How do you hold on to a surface that is greasy in one place and positively charged in the next? That is the problem posed by the target, a TPR_REGION domain-containing protein from Strongyloidea. TPR domains are built from stacked pairs of helices, and they commonly serve as docking surfaces for other proteins. The site here offers aromatic side chains (Y86, Y94, Y97, Y98), small or greasy ones (A59, A60, M63, M91), and the positive charges of R66, R125 and K131.

Target sequence: MILTQVAACCNHLHGNYYGLRRENEQAIRFFQRALRLNPGVASIWVLIGHEFMELKNNAAACMSYRKAIEIDPQDYRGWYGLGQMYDIIKMPTYSLYYYQQAHLCKPQDSRMLVALGGVYQKMGRLRYAEKCFISAFKYGDVEGIALWMLGK

The binder is an 89-residue minibinder. Its last helix lays F79, L83, Y86 and F87 against the target around A59 and M63, while its first helix and loops reach toward Y97, Q100 and Y128.

Starting binder sequence: DDDDDDDDLDDLNEDIPEKFQSLAKMMKELAAAGNDPAKMLKIIAKNRKKQAKRTEKYNKKLKKKGLPPVTVEDLPEEFVMRLAKYFLP

The two are predicted to dock like this:
């Protein structure tokens, strides 16, 4: 048990190392090894999804984020990752659903509200976008992104 | 009624989960087609027709709320075919 936990941790750290170096395929290999040793860690599937997004492999990213959600539906990052993926491939109606689920996980996180507002903007729902941006500002949009979006 | 705020929250998210959750069924149908292009194209066309019907129902609800209709894009064929590989061995 202790040796397995150390091996899982080492593979997770090696995945992070190669991810920072932008060696996406090596990062994924180490994350996959960490998952074989400790399969219940939803956050590693989120990291794999990010690596596939950098490789522009949207289908593999989609499945990675879906696995993260299956393991831990209360973790917003899998939902948020799917929202980002659909946003990048110009599917705002699909993106809206996944960003809404991420928002349910963290209702007072300004990042989720900014993402929702951006998608509503792309769908032409300017009234809903405005509500999202105002709420994001109230909940501490530290970078002023919500105010910049409202200026449009 | 004091609970109008709860109804407002439901207005933002009504029917969206149901309309866009059928993707897994289409993926399993595509994976079962065994790389037959004619069967795959028929499955994609059938599911695009189903999605158009769901979008029409959703747009009727939007019209009742005074909102403009939504145009839901078709999933890219390449994305759908690549994704389907993950639903069967």
């Amino acid at each position: 048990m202790i040796l397995t936990q150390v091996a899982a941790c080492c593979n997770h750290l090696h995945g992070n190392y190669y991810g920072l170096r932008r060696e996406n395929e090596q990062a994924i290999r180490f994350f996959q090894r960490a998952l074989r040793l400790n399969p219940g860690v939803a956050s590693i599937w989120v990291l794999i999804g990010h690596e596939f997004m950098e490789l522009k492999n949207n289908a593999a990213a989609c499945m990675s984020y879906r696995k993260a959600i299956e393991i831990d539906p209360q973790d917003y990052r899998g939902w948020y990752g799917l929202g980002q993926m659909y946003d990048i491939i110009k599917m705002p109606t699909y993106s809206l659903y996944y960003y809404q689920q991420a928002h349910l996980c963290k209702p007072q996180d300004s990042r989720m509200l900014v993402a929702l507002g951006g998608v509503y903007q792309k769908m032409g729902r300017l009234r809903y976008a405005e509500k999202c941006f105002i709420s994001a500002f109230k909940y501490g949009d530290v970078e002023g992104i919500a105010l910049w979006m409202l200026g449009k | 009624d004091d609970d109008d705020d709860d109804d407002d929250l439901d207005d933002l998210n009504e029917d969206i989960p149901e309309k866009f959750q059928s993707l897994a069924k289409m993926m399993k149908e595509l994976a079962a087609a065994g790389n037959d292009p004619a069967k795959m194209l028929k499955i994609i066309a059938k599911n695009r027709k189903k999605q158009a019907k769901r979008t029409e129902k959703y747009n009727k609800k939007l019209k009742k709320k005074g909102l403009p209709p939504v145009t839901v894009e078709d999933l890219p064929e390449e994305f759908v075919m690549r994704l389907a590989k993950y639903f069967l061995p």

Each chain has its own Y86, so the text says which is meant. Every binding effect described here, like every structure, is computed, not measured. Each mutant is built on the working design, the best so far by prediction. Try to guess each outcome from the chemistry before reading it.

### Mutant 1: N13H and L62K

Two substitutions start the series. In the binder's first loop, N13 hydrogen-bonds to the target's Q100 and packs against it. In helix 3, L62 only grazes R125.

The double mutant is annotated, by prediction, as affinity-enhancing, and it becomes the working design. H13 now packs on Q100, H103 and L104 and hydrogen-bonds to H103. K62 sits near R125, a like charge that offers no obvious benefit. The binder also shifts, bringing L12 onto K131 and C132. The larger, still polar ring at 13 may help, but the two substitutions are not separated.

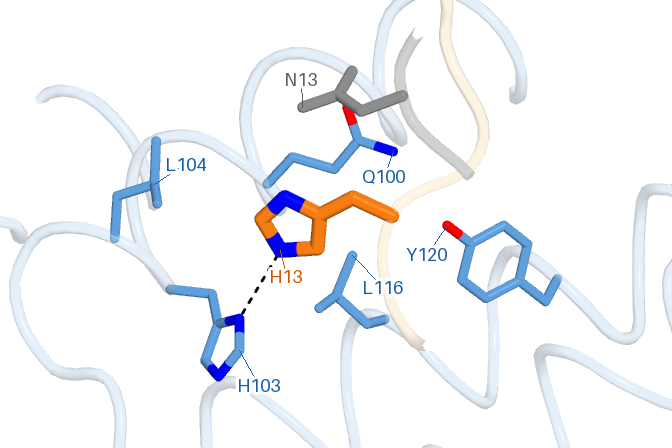
N13H beside target residues Q100, H103, L104, L116 and Y120, with the old side chain in gray, the new one in orange and the target's residues in blue. Throughout, dashed lines are the polar contacts of just the one model drawn; the text goes by what most predictions agree on, which may be fewer bonds.

### Mutant 2: D10P, L12K and P76S

D10 and L12 lie in helix 1, and P76 lies in the loop before helix 4. D10 brushes Y128 and P76 brushes M91. L12 does more: it packs on K131 and C132, and its backbone hydrogen-bonds to Y120.

The likely effect, as modelled, is that binding gets much weaker, so the working design stays. The model finds no dependable placement for this mutant, so there are no new contacts to read. One plausible problem is K12, which would bring a positive charge toward K131 in place of a greasy side chain.

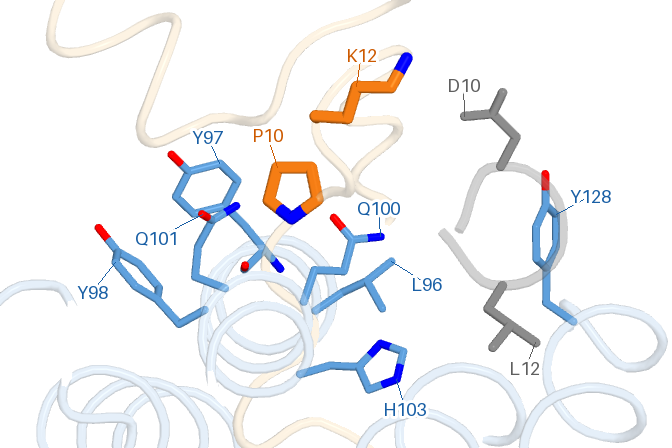
L12K and D10P laid onto the earlier design's pose, near target residues L96, Y97, Y98, Q100, Q101, H103 and Y128.

### Mutant 3: K19M, L23F and P68E

K19, in a loop, has no lasting contact with the target. L23, in helix 2, lightly touches R66 and the target's Y86. P68, in a later loop, packs on R125.

Relative to the working design, the predicted affinity of this mutant is raised, and all three substitutions are carried forward. M19 packs on T93 and Y94, F23 packs on R66, and E68 forms a salt bridge with R125. Nearby, F20 gives up a backbone hydrogen bond to Y94 and gains packing on Y97 and Y98. Each new side chain plausibly suits its neighbors, though the gain belongs to the set.

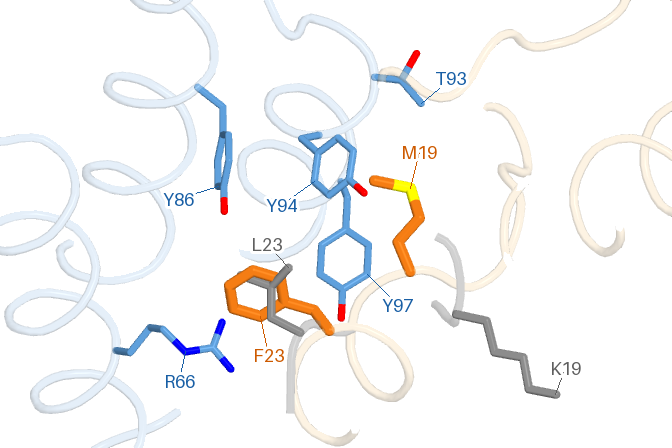
K19M and L23F beside target residues R66, Y86, T93, Y94 and Y97.

### Mutant 4: M19E, F23L and Y86F

Two of these substitutions revisit recent changes. M19 packs on T93 and Y94, and F23 on R66. The binder's Y86, in helix 4, packs on A59, A60 and M63.

Against the target, this entry is a predicted regression from the working design, which stays in place. E19 loses its contacts and L23 merely skims R66 and the target's Y86, while F86 keeps all of its packing. The loss of greasy contact at 19 and aromatic contact at 23 is a reasonable suspect, but the hydroxyl missing from position 86 can't be ruled out.

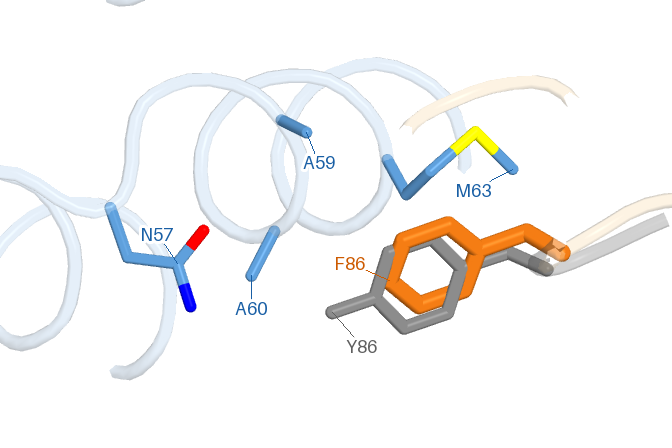
Y86F beside target residues N57, A59, A60 and M63.

### Mutant 5: F23Y, L75Q and F79Y

All three residues pack on the target: F23 on R66, L75 on M91 and Y94, and F79, in helix 4, on N58, A59, C62, M85 and Y86.

The complex with this mutant is predicted to bind far less tightly than the working design, which is kept. Again the model settles on no trustworthy pose, so the contacts can't say which substitution matters most. All three add polarity where a purely greasy side chain had been packing, and that may be the shared cost.

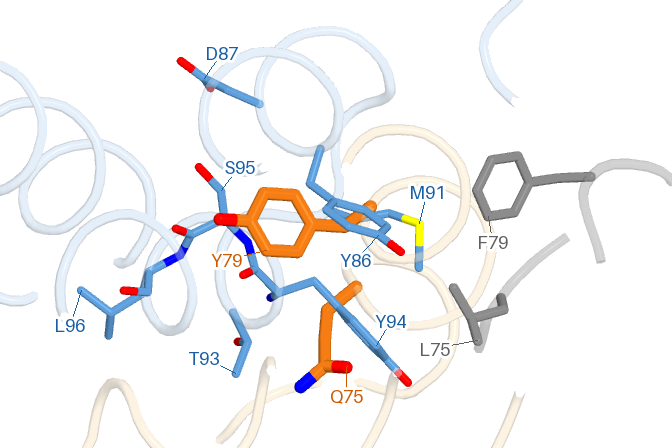
F79Y and L75Q laid onto the earlier design's pose, near target residues Y86, D87, M91, T93, Y94, S95 and L96.

### Mutant 6: D74S

This is a single substitution in the loop leading to helix 4. D74 makes only slight contact with M91.

The mutant is annotated, by prediction, as affinity-lowering, and the working design stands. S74 grazes M91 just as D74 did. The one listed loss is elsewhere, where F79 no longer packs on the target's Y86. The contacts don't explain why removing this negative charge should cause that.

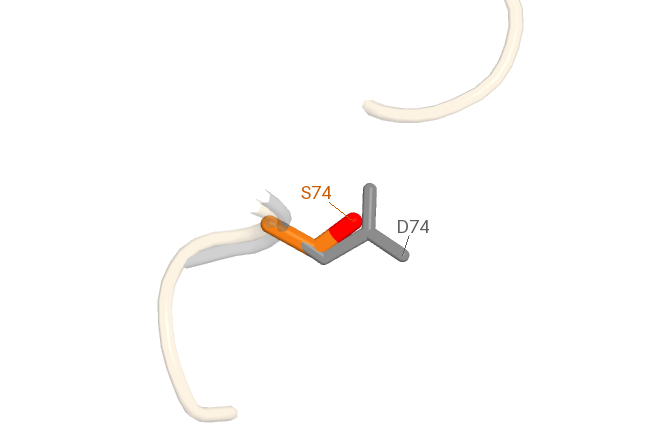
D74S in the binder's loop, with no target residue close enough to be drawn.

### Mutant 7: D11H and E14S

D11, in helix 1, lightly touches Y128 and K131. E14, in the loop that follows, is much busier: it forms a salt bridge with R125, packs on Y120, R125 and Y128, and uses its backbone to hydrogen-bond to Q100 and Y120.

The likely effect is much weaker binding, by prediction, so neither substitution is kept. Both new residues lack lasting target contacts, the binder shifts, and L9 and L12 lose contacts too. The missing negative charge opposite R125 is a likely contributor, though D11H is not separated from it.

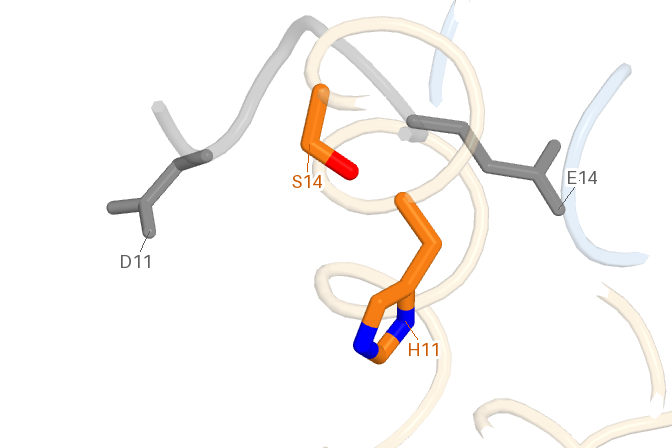
E14S and D11H, with the old binder laid onto the new pose and no target residue close enough to be drawn.

### Mutant 8: E14R

Here position 14 changes alone. E14 still has its salt bridge with R125, its packing and its two backbone hydrogen bonds.

Consider the charge reversal: relative to the working design, the computed affinity is lowered, and E14 stays. R14 holds none of those contacts. D5 and D6 pick up salt bridges with R127 and K131, but L9 leaves L104 and L12 loses its hold on Y120 and K131. A positive side chain is probably repelled by R125.

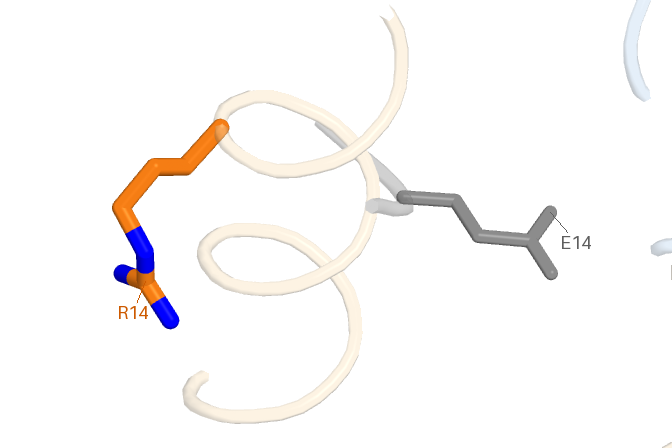
E14R, with the old binder laid onto the new pose and no target residue close enough to be drawn.

### Mutant 9: L9R

L9, in helix 1, packs on H103 and L104. The substitution trades a greasy side chain for a long, positively charged one.

This entry shows essentially no predicted change from the working design, which is therefore retained with L9. R9 makes no lasting contact with the target. Losing the leucine's packing at so little cost suggests that this contact contributes little.

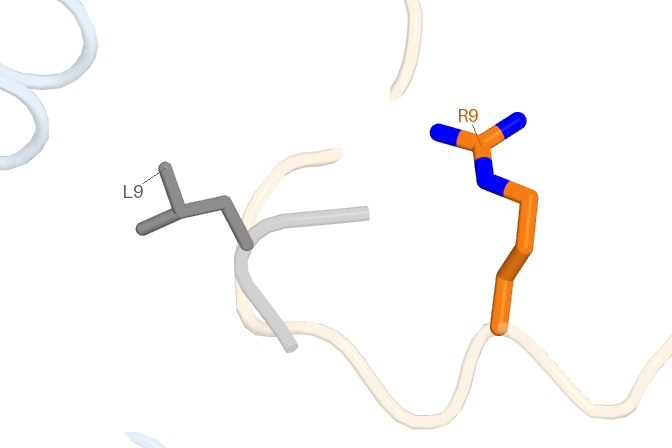
L9R, with the old binder laid onto the new pose and no target residue close enough to be drawn.

### Mutant 10: A24D

A24 sits in helix 2, next to F23, and has no lasting contact with the target.

The complex with this mutant is predicted to bind more tightly than the working design, and D24 is carried forward. It forms a salt bridge with R66, the same residue F23 packs on. Because the substitution is made alone, the predicted gain is its own, and the pairing of opposite charges is the likely reason.

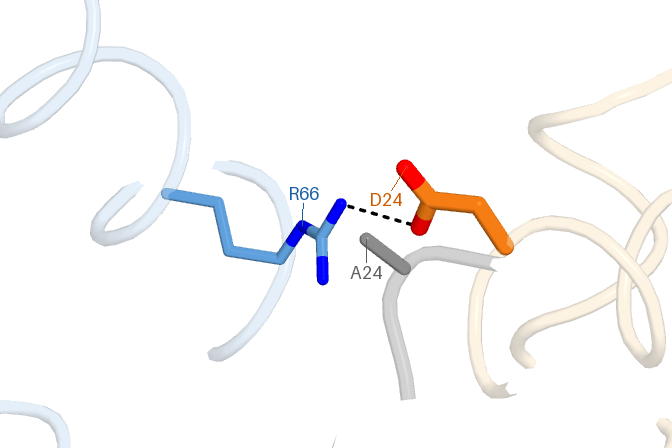
A24D beside target residue R66.

### Mutant 11: H13L

Position 13 returns. H13 packs on Q100, H103 and L104 and hydrogen-bonds to H103.

The mutant is annotated, by prediction, as strongly affinity-lowering, so H13 remains. L13 packs on Y97 and Q100 instead, the binder shifts, and D11 loses its salt bridge with K131. Leucine is greasy enough to pack but can't replace the side chain's hydrogen bond, which may be why this polar spot suits it poorly.

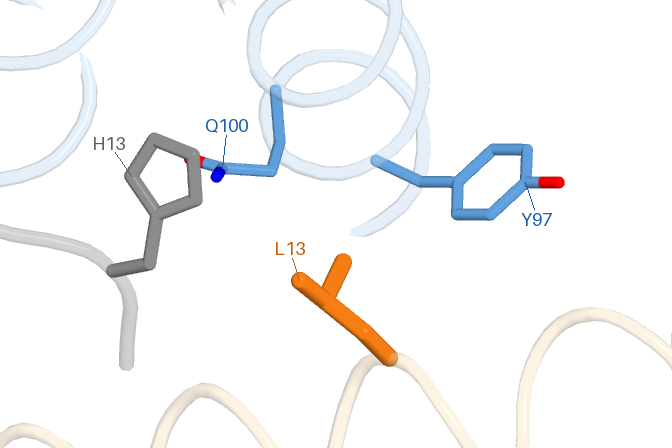
H13L beside target residues Y97 and Q100, with the old binder laid onto the new pose.

### Mutant 12: D15H, I16A and Y86L

D15 has no lasting target contact. Its loop neighbor I16 packs on Y97, and the binder's Y86 packs on A59, A60 and M63.

The likely effect is that binding gets much weaker, as computed, and the working design is unchanged. H15 and A16 hold no lasting contact, while L86 keeps the packing of the tyrosine it replaces. The pose shifts, and H13 loses its hydrogen bond to H103. Alanine may be too small to fill isoleucine's place, but the three substitutions can't be told apart.

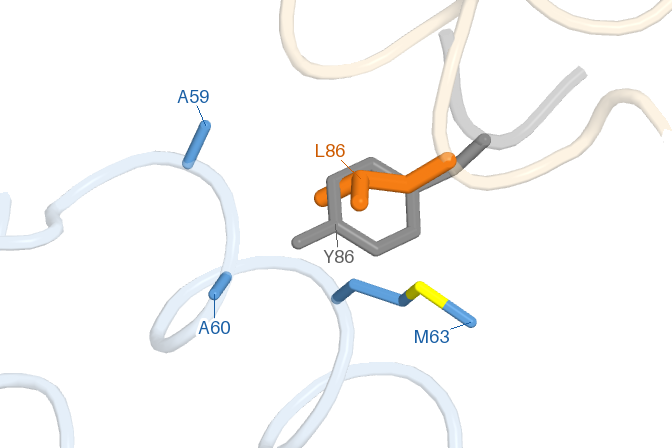
Y86L beside target residues A59, A60 and M63.

### Mutant 13: E14K

Lysine now takes the place of E14, whose salt bridge with R125, packing and backbone hydrogen bonds are all still present.

Relative to the working design, the predicted affinity is greatly lowered, and E14 stays. K14 has no lasting contact. L12 gains packing on Y120 and P17 on Y97, yet L9 leaves L104 and D11 loses its salt bridge with K131. As with arginine, a positive charge near R125 is the likely difficulty.

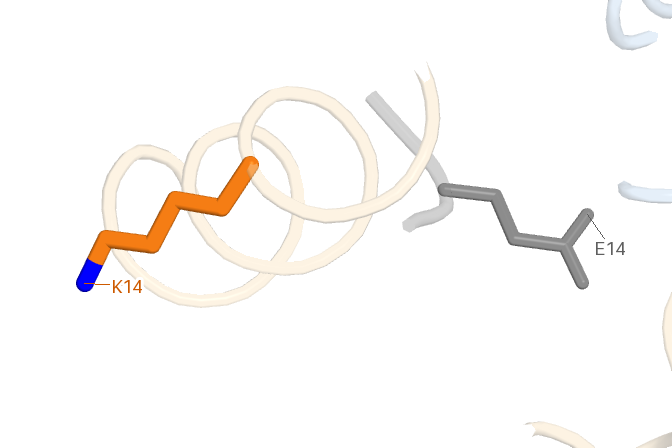
E14K, with the old binder laid onto the new pose and no target residue close enough to be drawn.

### Mutant 14: L12A and I16N

L12 packs on K131 and C132 and hydrogen-bonds to Y120 through its backbone. I16 packs on Y97.

Against the target, this entry is a large predicted regression from the working design, which is kept. A12 only skims Q100 and Y120, while N16 still packs on Y97. H13 also loses its hydrogen bond to H103, and D11 its packing on K131. Shrinking the side chain at 12 probably costs greasy contact, though I16N may share the blame.

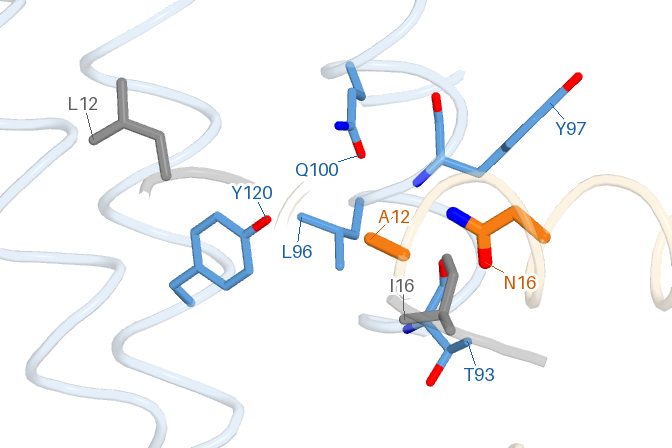
L12A and I16N beside target residues T93, L96, Y97, Q100 and Y120, with the old binder laid onto the new pose.

### Mutant 15: P17K and F20V

P17 has no lasting target contact. F20, in the same loop, packs on three tyrosines: Y94, Y97 and Y98.

The complex with this mutant is predicted to bind less tightly than the working design, so both residues stay as they were. K17 gains packing on Y97, but V20 keeps only Y97 of its three partners. The pose shifts, and new contacts from D5 and D8 accompany the loss of D11's salt bridge with K131. Valine's smaller, non-aromatic side chain is a plausible weakness.

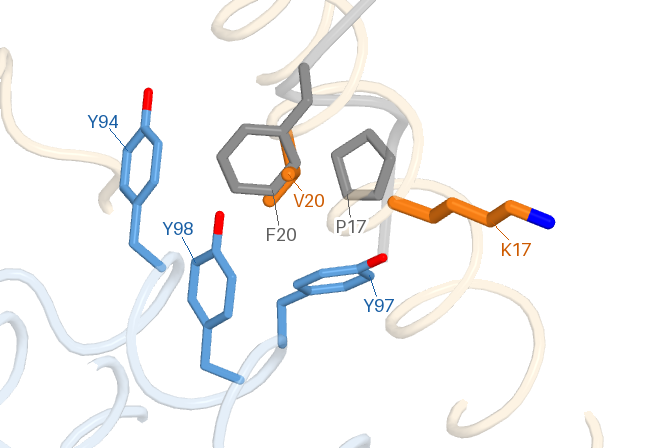
F20V and P17K beside target residues Y94, Y97 and Y98.

### Mutant 16: I16A, F20V and F23Q

Three contact residues change together. I16 packs on Y97, F20 on Y94, Y97 and Y98, and F23 on R66.

The mutant is annotated, by prediction, as strongly affinity-lowering, and the working design holds. A16 and V20 both still pack on Y97, and Q23 hydrogen-bonds to the target's Y86 but loses R66. The pose shifts, and D11 again loses K131. Less greasy bulk across the three positions is the likely common cost, with no way to divide it.

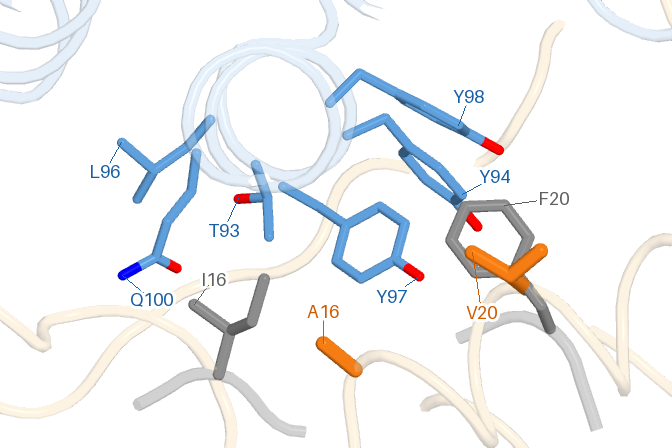
F20V and I16A beside target residues T93, Y94, L96, Y97, Y98 and Q100.

### Mutant 17: L9Q and Y86L

L9 packs on L104, and the binder's Y86 packs on A59, A60 and M63.

The likely effect is weaker binding, by prediction, and neither substitution is adopted. Q9 brushes H103, P107 and Y139, while L86 again keeps its tyrosine's packing. D11 no longer packs on K131. Tyrosine's aromatic ring and hydroxyl may matter in ways the contact list doesn't show, but the pair leaves this open.

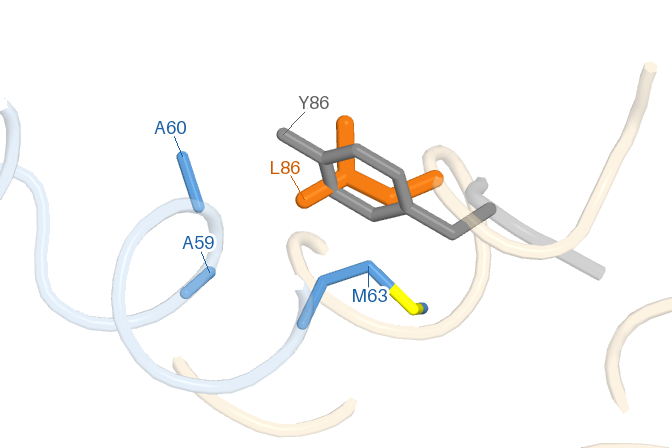
Y86L beside target residues A59, A60 and M63.

### The finished design

The best design overall is the working design after A24D. It differs from the start by N13H, K19M, L23F, A24D, L62K and P68E, and it is predicted to bind far more tightly than the start. Whether it binds in reality is unknown.

Final binder sequence: DDDDDDDDLDDLHEDIPEMFQSFDKMMKELAAAGNDPAKMLKIIAKNRKKQAKRTEKYNKKKKKKGLEPVTVEDLPEEFVMRLAKYFLP

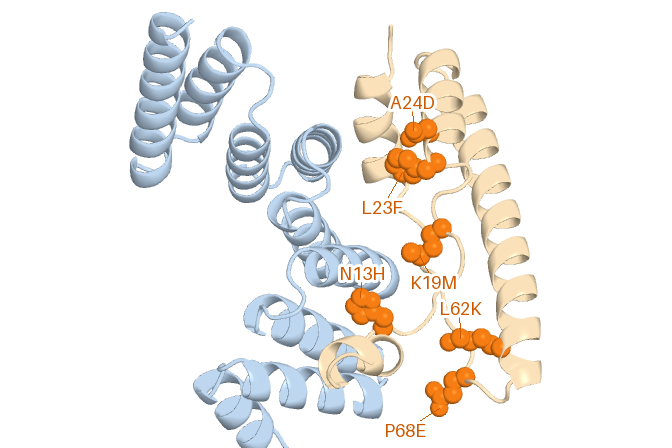
The whole final complex, with the target in pale blue, the binder in pale orange, and the side chains that differ from the start shown as orange spheres.

### What this target wants from a binder

The predictions favor matching negative charge to the target's positive patches. The clearest cases are D24 against R66, a gain when made alone, and E14 against R125, where both arginine and lysine are predicted to hurt. E68 also pairs with R125, but it arrived with two other substitutions. K62 lies near the same arginine without a visible benefit, so its place in the best design is no argument for positive charge there.

Position 13 favors a side chain that can both pack and hydrogen-bond near Q100 and H103. Histidine serves in the final design, and leucine alone is predicted to be much worse.

Around the tyrosines, the predictions favor greasy bulk: I16 on Y97, F20 on Y94, Y97 and Y98, and M19 beside T93 and Y94. F23 appears to suit R66 as a plain aromatic, and L12 packs beside K131 and C132. Smaller or more polar replacements at these positions appear only in losing mutants, but always in combination, so the cost of each is uncertain. The same caution covers L75 and F79, where added polarity coincides with a large predicted loss.

The binder's Y86 is best left alone, though its role is unproven. D74 also merits keeping, for reasons the contacts don't reveal. L9 looks more forgiving, since arginine there changes little. Above all, avoid positive charge facing R125, and avoid trimming or polarizing the greasy contacts without testing each change alone.